# A nanobody against the ribonuclease P protein component of Buchnera aphidicola

Target sequence: MNKNYFFSKKLRLLNYVDINKVYKNHSFFRIKAFQMIILSRLSYLEYPRLCINISKKYIKLSCDRNRIKRLVRESFRKLQYDLIKMDYIILFTSNISNISNIILNRNLGNLWNYYVFPNY

Starting nanobody (VHH): QVQLQESGGGLVQAGGSLRLSCAASGSTFTNYLFGWYRQAPGKQRELVAVIGGRLIQYADSVKGRFTISRDNAKNTVYLQMDSLRPEDTAVYYCNAIPRRGPPGDYWGQGTQVTVSS

Here is the predicted structure of the unmutated complex.
Amino acid sequence: MNKNYFFSKKLRLLNYVDINKVYKNHSFFRIKAFQMIILSRLSYLEYPRLCINISKKYIKLSCDRNRIKRLVRESFRKLQYDLIKMDYIILFTSNISNISNIILNRNLGNLWNYYVFPNY
Amino acid sequence: QVQLQESGGGLVQAGGSLRLSCAASGSTFTNYLFGWYRQAPGKQRELVAVIGGRLIQYADSVKGRFTISRDNAKNTVYLQMDSLRPEDTAVYYCNAIPRRGPPGDYWGQGTQVTVSS
């Protein structure tokens, strides 16, 4: 009865074939904002899945990559019941390691909100 | 589940305009993201435009010529097509993807658009 908001294992997009499907045949056009890109594809699963692709080319320190991954997962898990049930890939187009947690959280919320209908 | 009915297709000369309508019924209109797709003979169906909450996006081939809009009071999605070209000739389909409830997508039966030179 009670919803859980954990970033459980089922929410992880890990299968190489499914990841490639999102890169090659996404259902919506890419959303590009805040030095991030979201790709999405309808999966017909009853829950959304997330793949995070952070290039070492842009974000060289592992602690920075881990911090960013944690914030992305945190924003995603909180929205898991409101997001359209798709496979999502999030990409980074530049080094954002100097962006504060507060600003990054706000930017992620605004980015995900493209895939969430407003509550009325 | 939502039911979709397209209208507004037809024959038009190159450079002309058409407005397609997609009437939605049988479900809560605001629960859906809507898209227009098109399929030319022998080709795969392709996304033309999408509209959701704040999301509006277009295929590169139609940017500046096509405008998607929605009227929540009339439960209708529109595709205004201006400066039509022969390569825009296709069957145009309305598609809806629900935010809530079972995953899936819903399609109309399509409306033919033919652009003559």

The site was made mostly of target loops. Target F28 and F29 faced the nanobody's framework and CDR2, the stretch from N113 to Y120 met all three CDRs, and L42 to E46 lay against CDR3. Residues are numbered sequentially along each chain, without an antibody numbering scheme. All structures and binding changes here came from computational prediction, and none was observed experimentally.

## CDR2 and CDR1 at the edge of the site

The first mutant, R54H in CDR2, was predicted to be tolerated. The arginine had rested against target N113, which the histidine only grazed. That contact apparently mattered little, and the starting design remained the current lead.

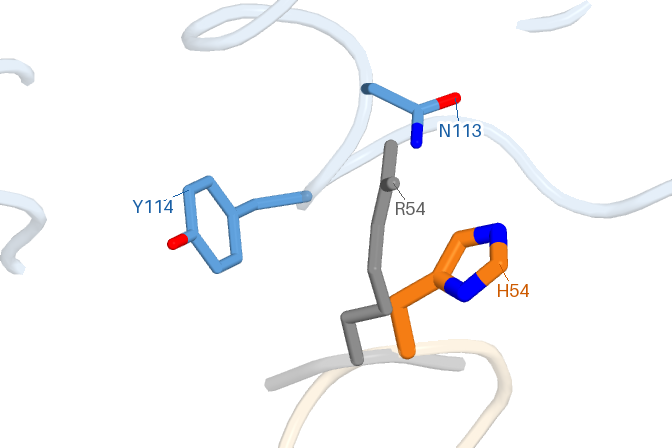
R54H beside target N113 and Y114, with the old side chain in gray, the new one in orange and target residues in blue. Only one of the repeated predictions is pictured each time, with dashes for its possible hydrogen bonds; the text goes by what most predictions agree on, which may be fewer bonds.

In CDR1, L33V was predicted to be advantageous and became the current lead. Leucine had touched target F28, I84 and F117, while valine kept the phenylalanines and gave up I84. A shorter hydrophobic side chain may have fitted more easily between the aromatic rings, although the contacts alone did not explain the gain.

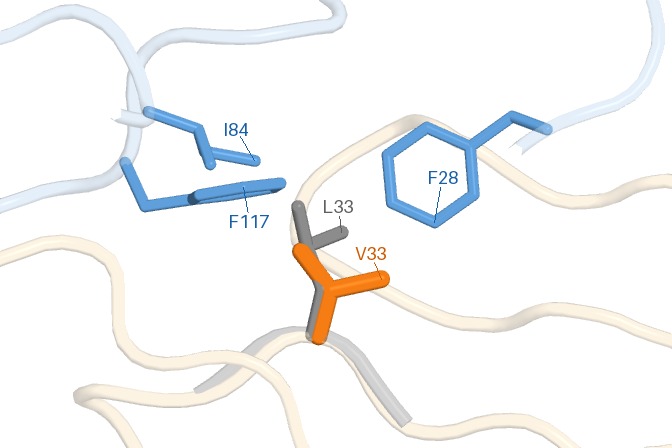
L33V with target F28, I84 and F117.

## CDR3 and its neighbors

The prediction for G104Y was damaging. Glycine had lain lightly against target L42 and Y44, but tyrosine found no stable partner, and a new contact between binder I97 and target L42 did not compensate. The loop may have needed glycine's small size or backbone freedom. The substitution was dropped.

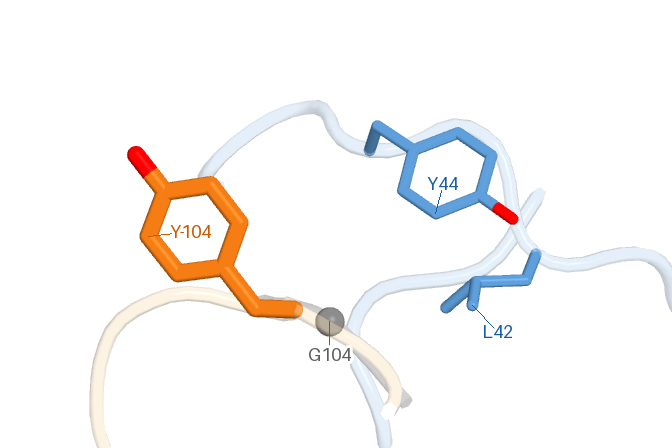
G104Y near target L42 and Y44.

V50P, Y58F and P103I together were predicted to be severely damaging and were discarded. In the current lead, V50 touched target F28, Y58 brushed F29, and P103 sat against Y44, L45 and E46. The mutant could not be placed reliably on the target, and no single substitution could be blamed.

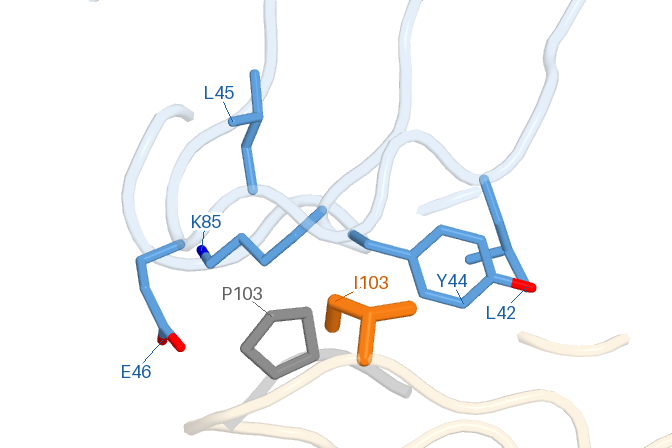
P103I with target L42, Y44, L45, E46 and K85.

On its own, P103T was predicted to be damaging and was not kept. Of proline's partners, threonine retained only target Y44. Binder G101 lost its backbone hydrogen bond to target K85, and D105 lost contact with L42. In return, binder L55 formed a backbone hydrogen bond with target Y114 and I97 reached L42. The losses along CDR3 suggested that proline's rigid ring had held the loop in shape.

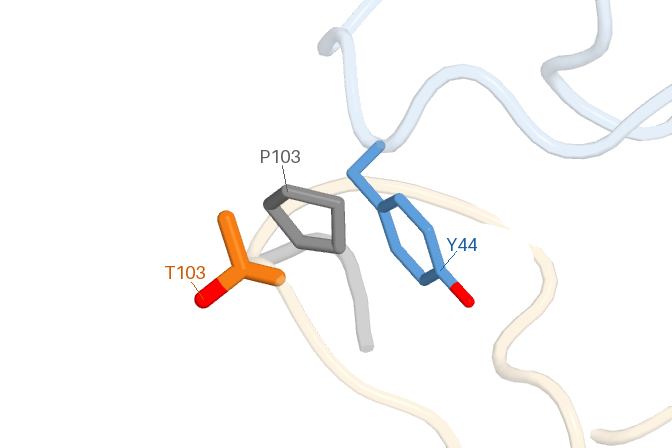
P103T near target Y44, with the old binder laid onto the new pose.

R99G was predicted to be advantageous, and it joined L33V in the current lead. Arginine had touched target F117 and N119 and hydrogen-bonded to the F117 backbone, whereas glycine only skimmed I84 and F117. However, neighboring binder R100 now lay against F117 and hydrogen-bonded to the backbone of target P118, while binder I97 gained L42. Removing one long side chain may have let the next settle into a better position.

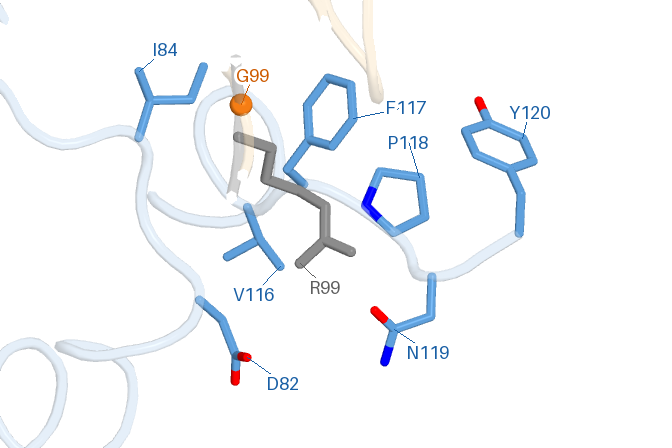
R99G with target residues including I84, F117, P118 and N119.

Nearby in CDR1, T30I came out as tolerated in the prediction, leaving the current lead unchanged. Threonine's contact with target Y120 gave way to a faint one between isoleucine and F117, and binder P103 lost target L45. Neither lost contact seemed essential.

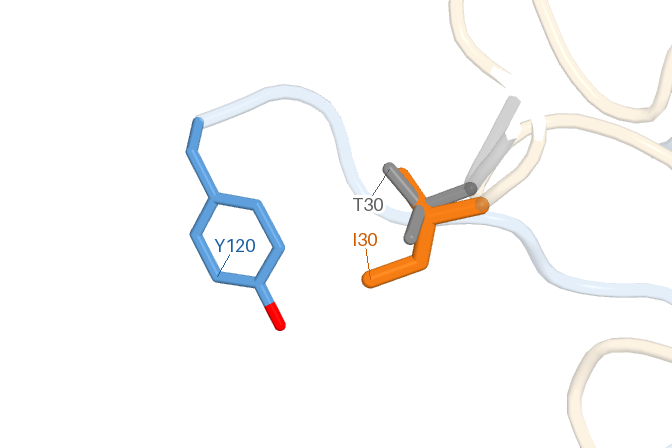
T30I beside target Y120.

Severe damage was predicted for P103L, which was set aside. Proline had fitted against target Y44, L45 and E46, but with leucine no dependable binding arrangement emerged. As with threonine, the loss of proline's backbone constraint was a plausible cause, and hydrophobic character alone did not replace it.

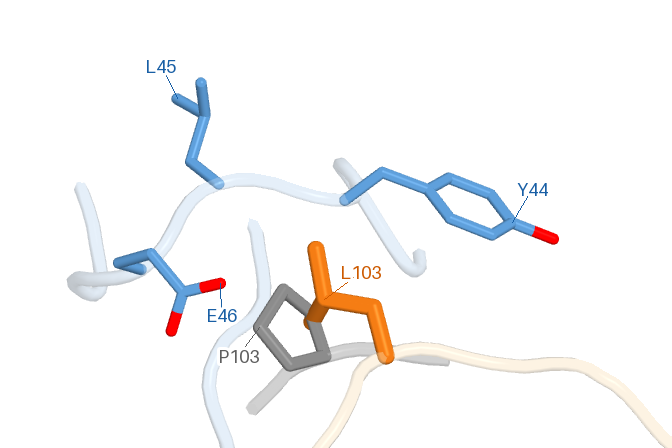
P103L with target Y44, L45 and E46.

P102N was also predicted to be strongly damaging and was rejected. This proline had only brushed target E46 and K85, and asparagine made no lasting contact. In the binder's framework, Y37 lost its hydrogen bond to the backbone of target S27. So large an effect from so lightly engaged a residue pointed to a role in shaping CDR3.

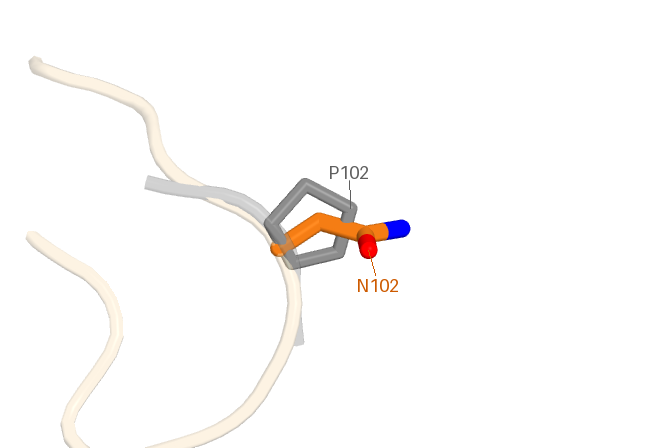
P102N, with the old binder laid onto the new pose and no target residue close enough to be drawn.

The combination of Y32L, Y58N and P103D was predicted to be highly damaging and went no further. Y32 and Y58 had been in marginal contact with target F117 and F29, respectively, and the mutant had no trustworthy pose. Aspartate removed the proline at 103 and could have brought a negative charge near target E46, but its effect could not be separated from the others.

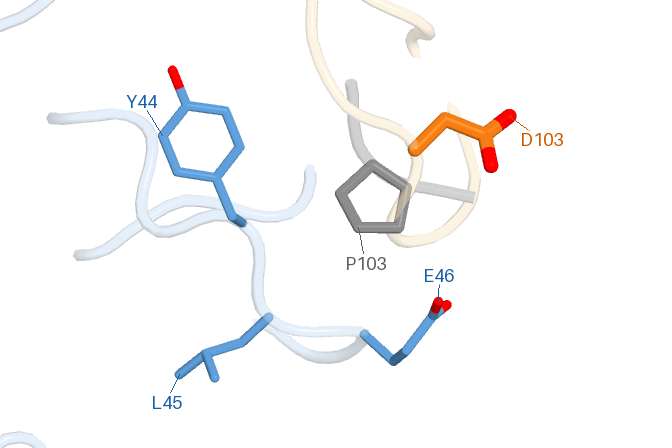
P103D with target Y44, L45 and E46, the mutant laid onto the earlier design's pose.

## CDR2 and the flanking loops

For Q57F, the predicted effect was strongly damaging, and glutamine was retained. It had both touched target F29 and hydrogen-bonded to its backbone. Phenylalanine, whose side chain cannot make that bond, lay against target S27 and F28 instead. Binder V50 and L55 gained contact with F29, but L55 lost F28, T30 lost Y120, and Y37 lost its bond to the S27 backbone. Even beside aromatic target residues, a polar anchor seemed more useful than another ring.

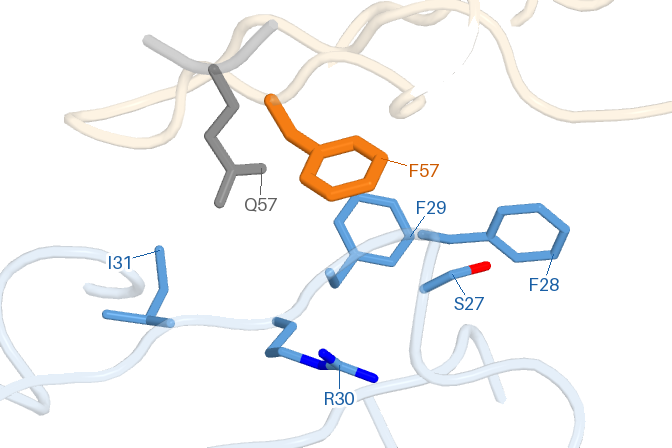
Q57F with target S27, F28, F29, R30 and I31.

A mutant carrying L55I, G101K and D105P was predicted to be severely damaging and was abandoned. L55 had bridged target F28 and Y114, the G101 backbone had hydrogen-bonded to K85, and D105 had touched L42 and Y44 while hydrogen-bonding to the latter. No credible complex was obtained. Proline could not supply aspartate's side-chain bond, and lysine might have been repelled by target K85, but neither idea was tested separately.

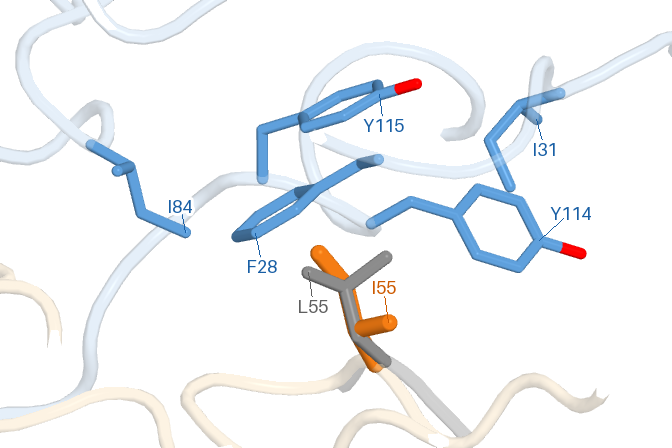
L55I with target F28, I31, I84, Y114 and Y115.

Together, T30Y, N31F and G101E were likewise predicted to be very damaging, so the current lead stood. Binder T30 had met target Y120, N31 had grazed F117, and G101 had bonded to K85. The mutant's placement was uncertain. Bulky rings might have crowded CDR1, or CDR3 might have needed its glycine, which both this mutant and the previous one lacked.

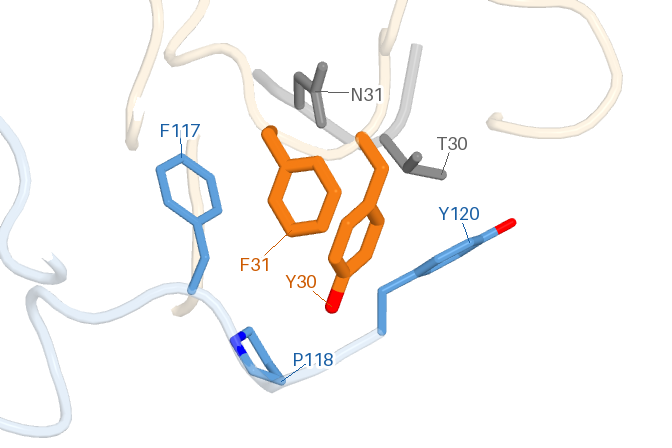
T30Y and N31F near target F117, P118 and Y120.

R54H, Y58R and P98R in combination were predicted to be advantageous, and all three entered the current lead. Where R54 had touched only target N113, histidine hydrogen-bonded to its backbone and lay against N113, Y114 and P118. The new arginines, like the residues they replaced, only skimmed the target, R58 at F29 and R98 at I84. Binder P103 gained target K85, while I97 lost L42. The histidine's contacts were suggestive, but R54H alone had been neutral in the starting design, so the gain could be credited only to the set.

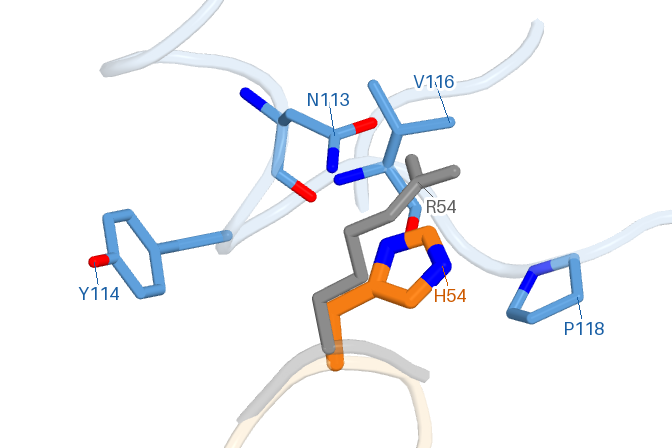
R54H with target N113, Y114, V116 and P118.

V50M was predicted to be strongly damaging and was not adopted. Valine had touched both target F28 and F29, and methionine kept only F29. Binder L55 also lost F28, and H54 lost Y114 and P118, although Q57 gained target I31 and I97 gained M86. The longer side chain may have pushed CDR2 out of its close fit.

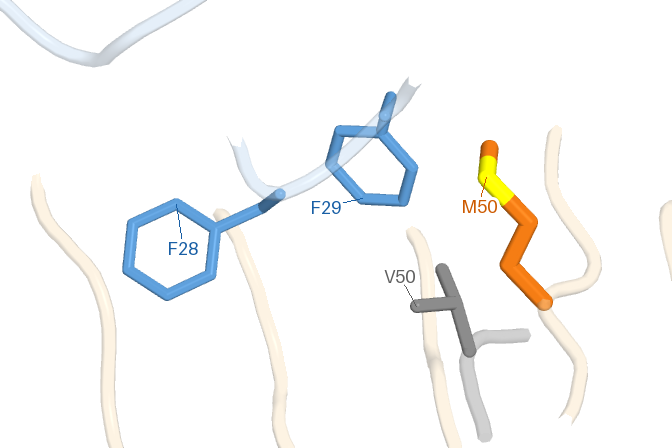
V50M against target F28 and F29.

With L55P, I97T and P103F, the prediction was again severely damaging, and none was carried forward. L55 and I97 had both touched target F28, L55 had also reached Y114, and P103 had met Y44, E46 and K85. No reliable pose was found. Hydrophobic cover for F28 and the shape of CDR3 could both have suffered, but their shares were unresolved.

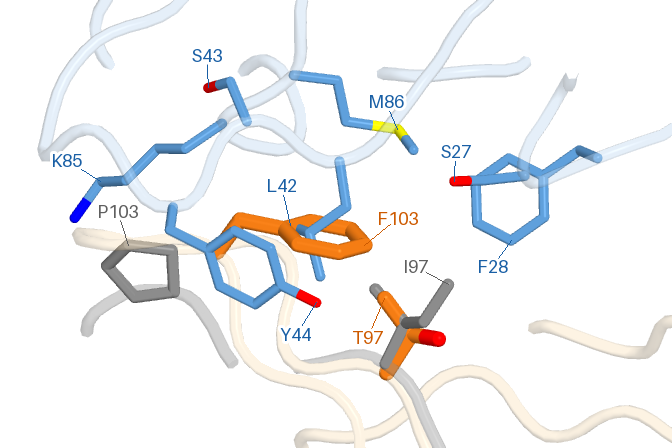
P103F and I97T with target residues including F28, L42, Y44 and K85, the mutant laid onto the earlier design's pose.

## The interface as a whole

The best design carried L33V, R54H, Y58R, P98R and R99G. It was predicted to bind far better than the start, with a confidently modelled interface.

Final nanobody: QVQLQESGGGLVQAGGSLRLSCAASGSTFTNYVFGWYRQAPGKQRELVAVIGGHLIQRADSVKGRFTISRDNAKNTVYLQMDSLRPEDTAVYYCNAIRGRGPPGDYWGQGTQVTVSS

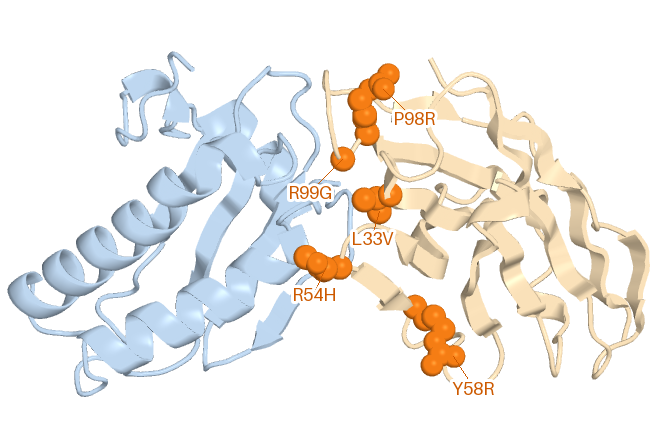
The final complex, with the target in pale blue, the binder in pale orange and side chains that differ from the start as orange spheres.

The predictions favored close hydrophobic cover for target F28 and F29, supplied by binder V33, L47, V50, L55, A59 and I97. Compact side chains suited this patch, with valine preferred to leucine at 33 and to methionine at 50. Around it, binder Y37 and Q57 provided hydrogen bonds to the backbone of target S27 and F29.

Along target N113 to N119, the favored arrangement had binder H54 and R100 lying against the surface and hydrogen-bonding to its backbone, with glycine at 99 apparently making room. Binder position 30 accepted either threonine or isoleucine.

Facing target L42, Y44, E46 and K85, the predictions favored keeping binder G101, P102, P103, G104 and D105, which offered a backbone bond to K85, a side-chain bond to Y44 and probably a well-defined turn. The support was direct for positions 102 to 104, while 101 and 105 were changed only in combinations. The clearest things to avoid were replacing either of those prolines, adding bulk at 50 or 104, and trading the polar side chain at 57 for an aromatic ring.